# Designing a minibinder against YedF

The target is the bacterial sulfurtransferase-like selenium metabolism protein YedF: MTFLYLNSDRIGQGDAELGRTLLLLFLQKLVASEVRVDFVACLNGAALLTTEDGPALDSLRALEARGATVTTCGTCLDRLQRRDALRLGAVGGMQQTVELFAAAERIIAPC

The starting binder is: QSHHYSHRQQRKDRREAKRLVRETLKMAERQGKPEAAYAKIEEYGRKAAETRSGRRLRRLIAVIKILYEQFKAQQ

Computed backbone of the complex, before any changes:
């Protein structure tokens, strides 16, 4: 099982605009690859990726169409007031996230 | 001792994996999940049936259970 863990809308803590661009590129290259993703968890700033139209959401939709289960942290959605904006997948939680880390054979964590 | 796994425990674990796969597939059908999701659930079930490793079998059960609980929460 391959687990894609996303905890931000950007790669790294450096230049924010560059970090967002790099994350979009990472997701696009991941979709273009043969790498299989079984689960995606979106926490914190990554909750923006499943609640707004754009290239990140398009990439996550492509992963879901290939069999990935996509979840977004419910606490994060509530804090950001975006629960009604969720456009892909289901609401997830921290207990599930810990279980995914424990069960994964491979963890992909660009952020 | 924590390292001892009986043949009885392995059979129980295989039955649990089969039950979870069946229930998860039913939920996937009711929810209209894409065909790739069915293929993933079936693959985990097949791997659970084939593995000789008790450690790997329990890991596969954990993965199937995560899927089951996520689909159940969407009802």
């Amino acid at each position: 099982m391959t687990f894609l863990y996303l905890n931000s809308d950007r790669i790294g803590q450096g230049d924010a605009e560059l970090g967002r661009t790099l994350l979009l590129l990472f997701l696009q290259k991941l979709v273009a690859s043969e790498v299989r993703v079984d689960f995606v968890a979106c926490l914190n700033g990554a909750a923006l990726l499943t609640t707004e139209d754009g290239p990140a959401l398009d990439s996550l939709r492509a992963l879901e169409a290939r069999g990935a289960t996509v979840t977004t942290c419910g606490t994060c959605l509530d804090r950001l007031q975006r629960r009604d904006a969720l456009r892909l997948g289901a609401v997830g939680g921290m207990q599930q996230t810990v279980e995914l880390f424990a069960a994964a054979e491979r963890i992909i964590a660009p952020c | 001792q924590s390292h001892h796994y009986s043949h009885r425990q392995q059979r129980k674990d295989r039955r649990e994996a089969k039950r979870l796969v069946r229930e998860t597939l039913k939920m996937a059908e009711r929810q209209g999940k894409p065909e790739a999701a069915y293929a993933k659930i079936e693959e985990y079930g097949r791997k659970a049936a084939e593995t000789r490793s008790g450690r790997r079998l329990r890991r596969l059960i954990a993965v199937i259970k995560i899927l089951y609980e996520q689909f159940k929460a969407q009802q």

All structures and binding effects described here come from prediction rather than measurement.

1. Q: Binder A62, in helix 3, only grazes target A103. Does A62S undermine what the starting design does well? A: No, it is predicted to keep pace. S62 has no lasting contact with YedF, while binder Q70 gains one with target T69. Position 62 seems too peripheral for a hydroxyl to matter, and the starting design remains the current lead.

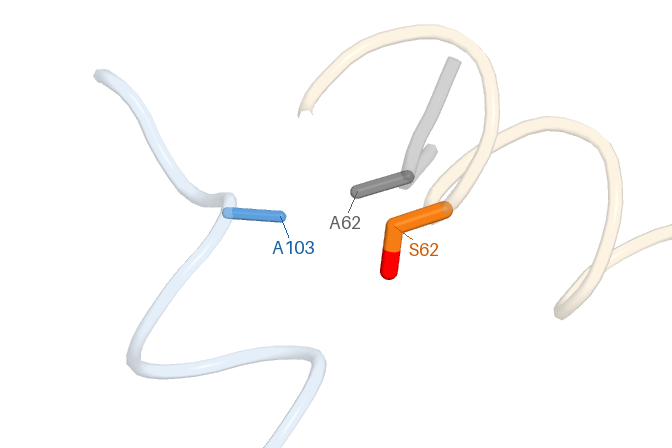
A62S is shown near target A103, with the old side chain in gray, the new one in orange and the target in blue. Throughout, dashed lines are the polar contacts of just the one model drawn; a bond that most other predictions lack is treated as absent in the text.

2. Q: Binder Y44, in helix 2, hydrogen-bonds to target D38. Indicate whether Y44F raises, lowers or preserves binding. A: It raises predicted binding greatly and is carried forward. F44 rests against target M1 and D38, binder K40 gains a hydrogen bond to the backbone of target V37, and binder Q70 meets target T69. Shedding the hydroxyl probably lets the ring settle where packing is worth more than the lost bond.

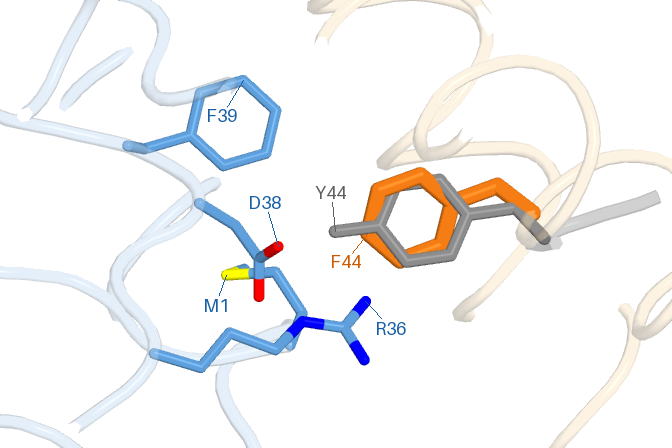
Y44F is shown with target M1, R36, D38 and F39.

3. Q: Binder K40, in helix 2, forms a salt bridge with target D38, bonds to the V37 backbone, touches G67 and lies near the like-charged R36. Does K40R make the association less stable? A: No, the modelled association becomes more stable, and this candidate is now the current lead. R40 keeps the bridge and the V37 bond, leans on target R36 and adds hydrogen bonds to the backbone of target R66 and G67. Binder R59 also reaches target A103. Arginine's broad guanidinium group likely serves more acceptors at once than lysine can.

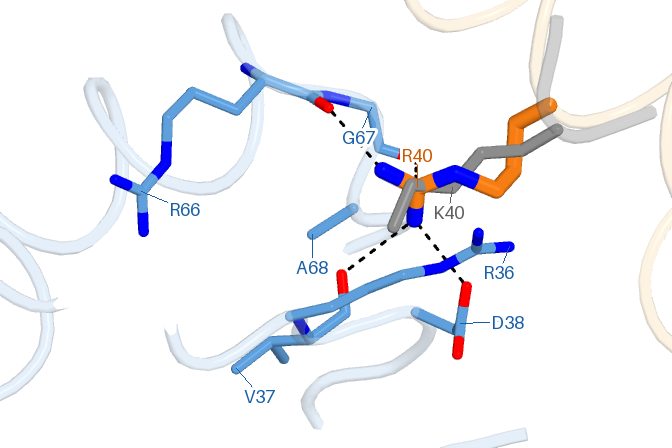
K40R is shown with target R36, V37, D38, R66 and G67.

4. Q: Binder R40 now links target D38 with the nearby target backbone. In short, what is the expected effect of R40S? A: It is expected to diminish binding sharply, so R40 stays. The candidate cannot be placed reliably on YedF. Serine is presumably too short to span this site, and it has no charge to offer D38.

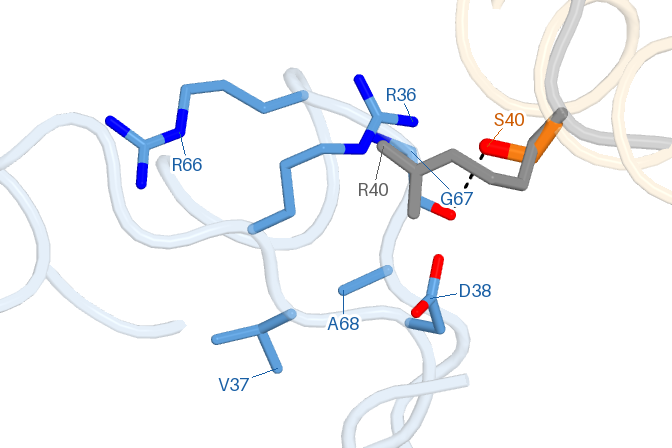
The site of R40S is shown with target R36, V37, D38, R66 and G67.

5. Q: Binder A37, in helix 2, brushes target G67, and binder V63, in helix 3, sits against target M1 and F39. Tell me what A37V with V63I does to affinity. A: The pair raises predicted affinity, and both are kept. V37 contacts target E64 and G67, I63 retains the partners of V63, and binder P34 meets target E64, although binder R40 loses its bond to G67. Slightly larger nonpolar side chains may fill the interface better, but neither replacement can be credited alone.

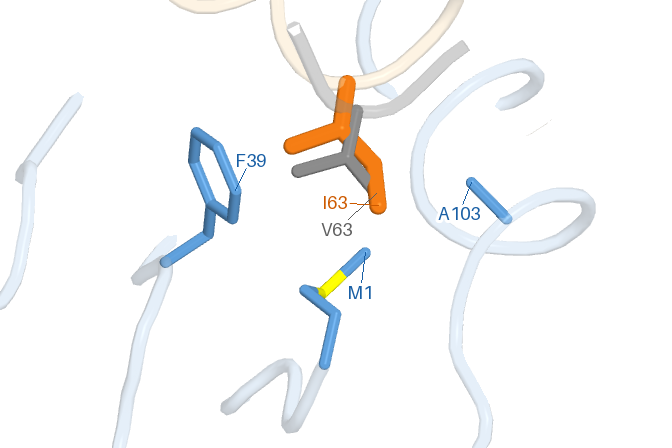
V63I is shown with target M1, F39 and A103.

6. Q: Binder Q31, in helix 1, has no stable target contact, while binder Q70, in helix 3, lies against target F39, T69 and T71. Do Q31L and Q70T undermine the current lead? A: No, they are predicted to build on it, and both are carried forward. L31 stays off the interface, while T70 touches target T69 and hydrogen-bonds to Q96. Binder I66 gains contact with target Q96, binder F71 meets target T69, and binder Q74 bonds to the backbone of target G89. Compact threonine may seat helix 3 better, though an indirect contribution from L31 is possible.

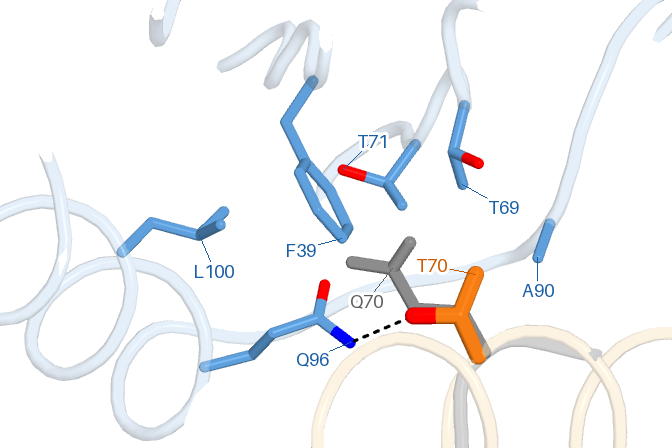
Q70T is shown with target F39, T69, T71 and Q96.

7. Q: Binder E43, in helix 2, forms a salt bridge with target R36, and binder F71, in helix 3, touches target T69. Indicate whether E43D with F71L raises, lowers or preserves binding. A: The pair preserves predicted binding and is not adopted. D43 keeps the bridge, while L71 loses steady contact. Either acid appears to serve, and the F71 contact may be worth little.

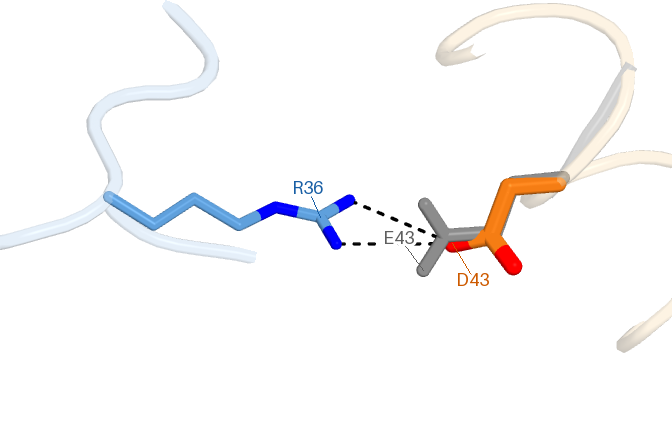
E43D is shown with target R36.

8. Q: Binder T70 touches target T69 and hydrogen-bonds to Q96. Does T70L make the association less stable? A: No, computed stability is about the same, and T70 stays. L70 nestles against target T71, A90 and Q96, and binder L67 meets target T69. Binder F44, I66 and F71 lose touch with target M1, Q96 and T69, respectively. The new packing plausibly offsets these losses and the missing hydrogen bond.

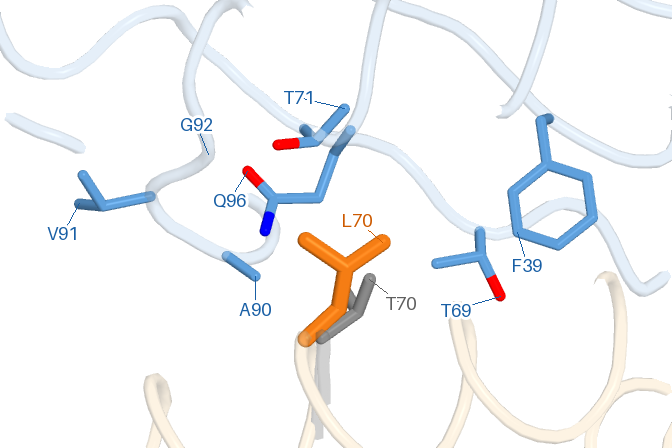
T70L is shown with target T69, T71, A90 and Q96.

9. Q: Binder R40 holds target D38 and the backbone of V37 and R66, while binder T70 bonds to target Q96. Briefly, what is the expected effect of R40Q with T70N? A: Binding is expected to fall steeply, and neither is kept. Q40 offers only a hydrogen bond to D38, and N70 touches target T69 without bonding to Q96. Packing also shifts elsewhere, with gains for binder I63 and L67 and losses for P34 and F71. Losing arginine's charge and reach is a likely cause, though T70N may share the blame.

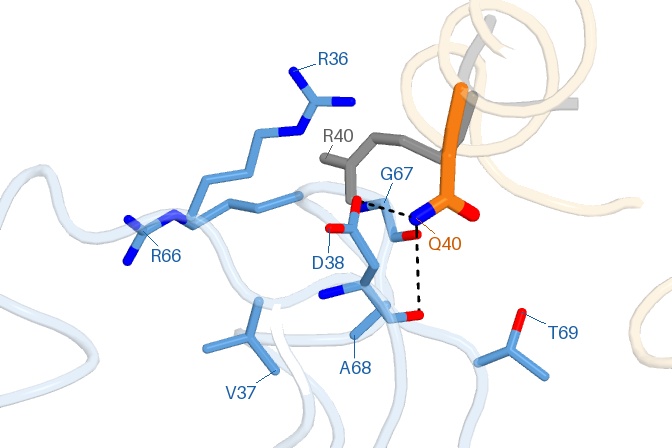
R40Q is shown with target R36, V37, D38, R66 and G67.

10. Q: Besides making polar bonds, binder R40 lies against target R36 and G67. Tell me what R40L does to affinity. A: It lowers predicted affinity greatly, so the current lead stands. L40 merely rests on target D38, binder K33 and P34 let go of target E64, and binder F71 leaves target T69. Nonpolar bulk apparently cannot substitute for a salt bridge and backbone hydrogen bonds.

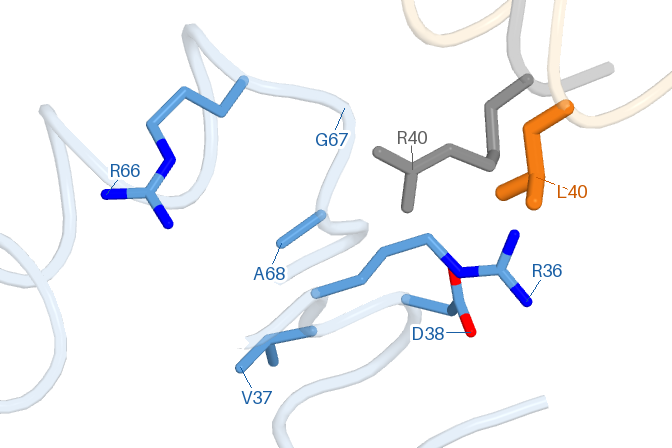
R40L is shown with target R36, V37, D38, R66 and G67.

11. Q: Binder I66, in helix 3, sits among target F39, Q96, E99 and L100. Does I66L undermine the current lead? A: No, it keeps pace in the prediction, and I66 is retained. L66 loses Q96 but keeps the other partners, suggesting that this patch accepts aliphatic side chains of different shapes.

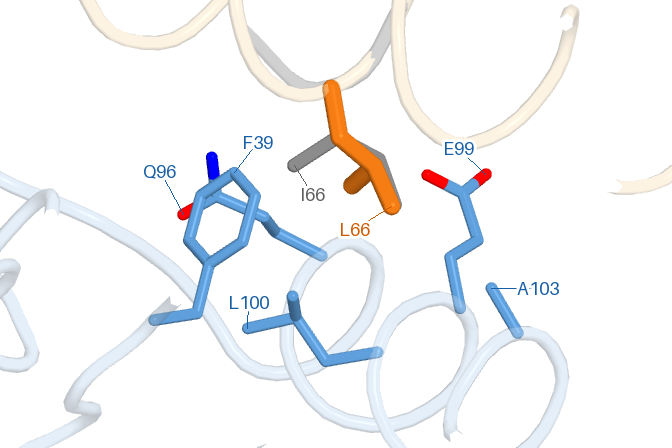
I66L is shown with target F39, Q96, E99 and L100.

12. Q: Binder R40 pairs with target D38, and binder F44 covers target M1 and D38. Indicate whether R40E with F44W raises, lowers or preserves binding. A: The pair lowers predicted binding by a wide margin and is dropped. E40 forms a salt bridge with target R36 but sits near the negative D38, and binder E43 loses its own bridge to R36. W44 keeps the partners of F44. Charge reversal is therefore the likelier cause, although tryptophan's effect is not isolated.

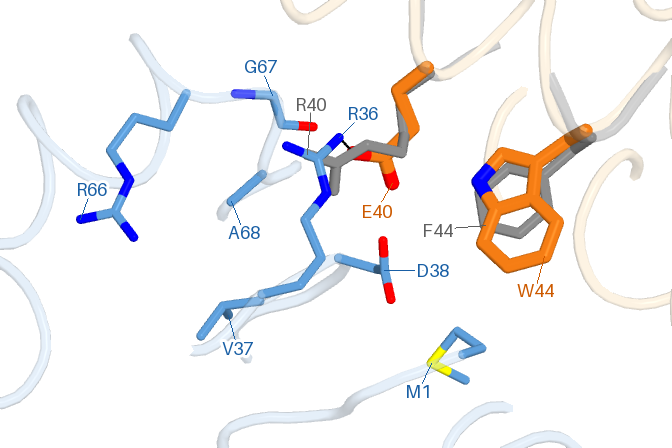
R40E and F44W are shown with target M1, R36, D38, R66 and G67.

13. Q: Binder R40 engages target D38 and nearby backbone, while binder I66 covers the patch around target F39 and L100. Do R40D and I66Q make the association less stable? A: Yes, the modelled association is far less stable, and both are discarded. No dependable bound arrangement emerges, so contacts cannot separate the causes. Aspartate may repel D38, and polar glutamine may suit the F39 patch poorly.

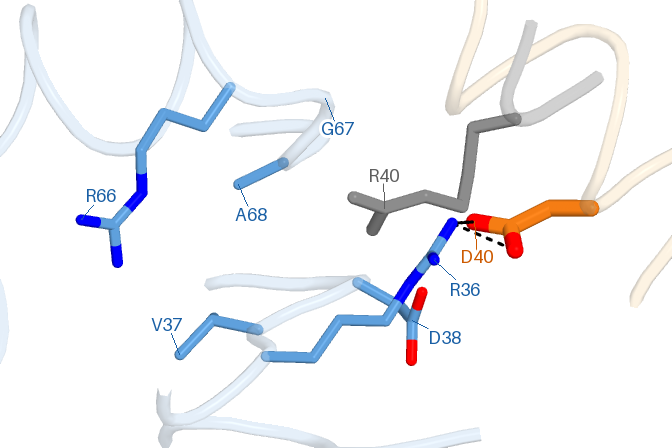
The site of R40D is shown with target R36, V37, D38, R66 and G67.

14. Q: Binder R8, in helix 1, makes no persistent contact with YedF. What effect is expected from R8H? A: Essentially no effect on binding is expected, and the current lead is unchanged. H8 also finds no partner, consistent with a position away from the interface.

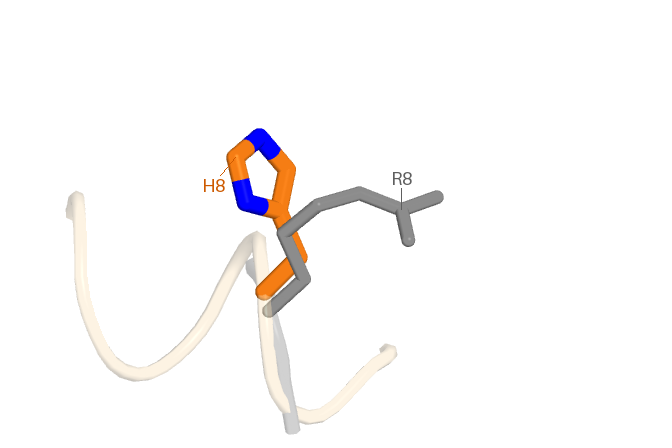
R8H is shown, with no target residue near enough to draw.

15. Q: Binder R40 bonds to target V37, D38 and R66, and binder I66 touches target F39, Q96, E99 and L100. Tell me what R40Y with I66Q does to affinity. A: Predicted affinity drops sharply, and neither is kept. This candidate's placement is too uncertain to assign contacts. A rigid, neutral tyrosine probably cannot reproduce arginine's bonds, but I66Q is never tested alone, so its share is unknown.

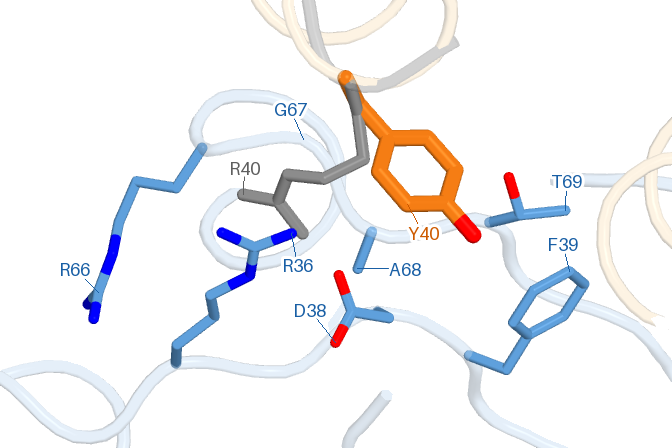
R40Y, laid onto the earlier design's pose, is shown with target R36, D38, F39, R66 and G67.

16. Q: In the current lead, binder V37 sits against target G67. Does V37W undermine what that design does well? A: Yes, it is predicted to undermine it severely, so V37 stays. W37 still touches G67 and adds a hydrogen bond to target T69. However, binder P34 parts from target E64, and binder Q74 loses its bond to target G89. The large ring may shift the binder enough to cost more than the new bond returns.

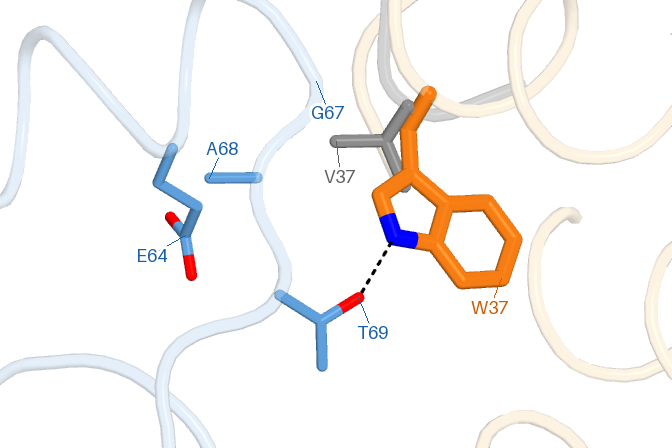
V37W is shown with target E64, G67, A68 and T69.

17. Q: Binder I66 contacts target F39, Q96, E99 and L100, and binder F71 contacts target T69. Indicate whether I66V with F71I raises, lowers or preserves binding. A: Computed binding is preserved, and the current lead stays. V66 gives up only E99, I71 has no steady partner, and binder T70 gains target T71. Keeping nonpolar contact with F39 and L100 seems sufficient, and the ring at 71 again looks dispensable.

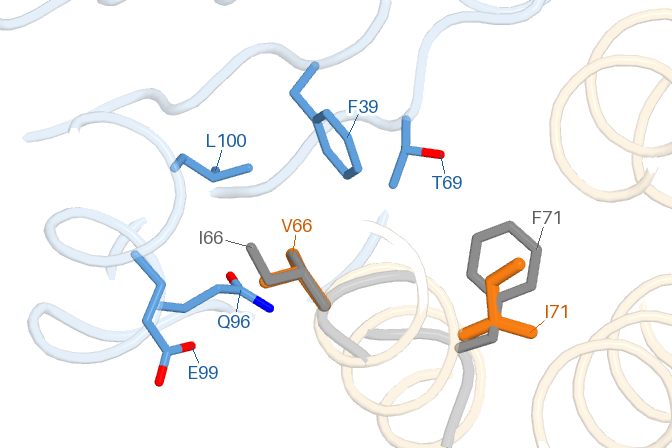
I66V and F71I are shown with target F39, T69, Q96, E99 and L100.

18. Q: Binder V37 touches target G67, and binder L67, in helix 3, touches target F39. Do V37E and L67F make the association less stable? A: Yes, predicted stability falls, and neither is adopted. E37 contacts target G67 and A68 and bonds to T69, but lies near the negative E64. Binder F67 touches target F39 and T69, while binder K33 and R59 lose their salt bridges to target E64 and E105. Charge repulsion, the larger ring or both could be responsible.

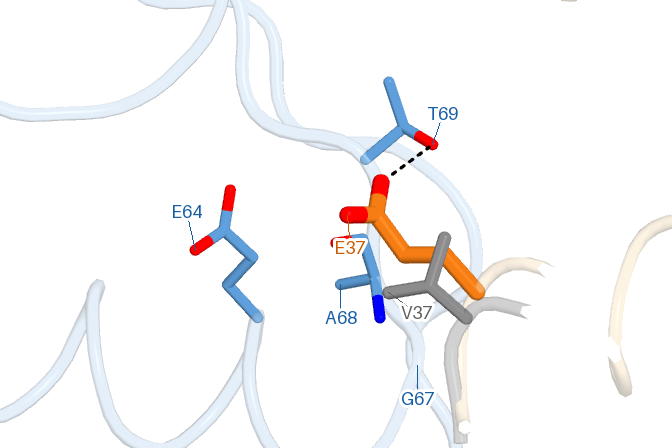
V37E is shown with target E64, G67, A68 and T69.

The best design overall is candidate 6, which carries Q31L, A37V, K40R, Y44F, V63I and Q70T and is predicted to bind far better than the start. Its sequence is: QSHHYSHRQQRKDRREAKRLVRETLKMAERLGKPEAVYARIEEFGRKAAETRSGRRLRRLIAIIKILYETFKAQQ

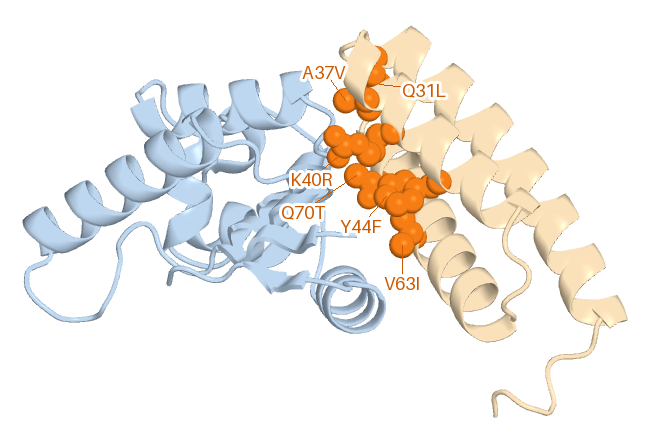
The final complex is shown with the target in pale blue, the binder in pale orange and the side chains that differ from the start as orange spheres.

Against YedF, the predictions most consistently favor arginine at binder position 40, where it pairs with target D38 and bonds to the backbone of V37 and R66. Lysine does less well, and every candidate with any other residue there fares far worse. They also strongly favor phenylalanine over tyrosine at 44, against target M1 and D38, and accept either acid at 43 opposite target R36.

Along binder helix 3, the favored design presents aliphatic side chains at 63, 66 and 67 to the target surface formed by M1, F39 and L100. Position 66 tolerates isoleucine, leucine or valine, and 70 takes threonine or leucine. Valine at 37, facing target G67, is favored together with isoleucine at 63. The predictions argue against tryptophan at 37 and, less certainly because those replacements come paired with others, against acidic side chains beside target D38 or E64.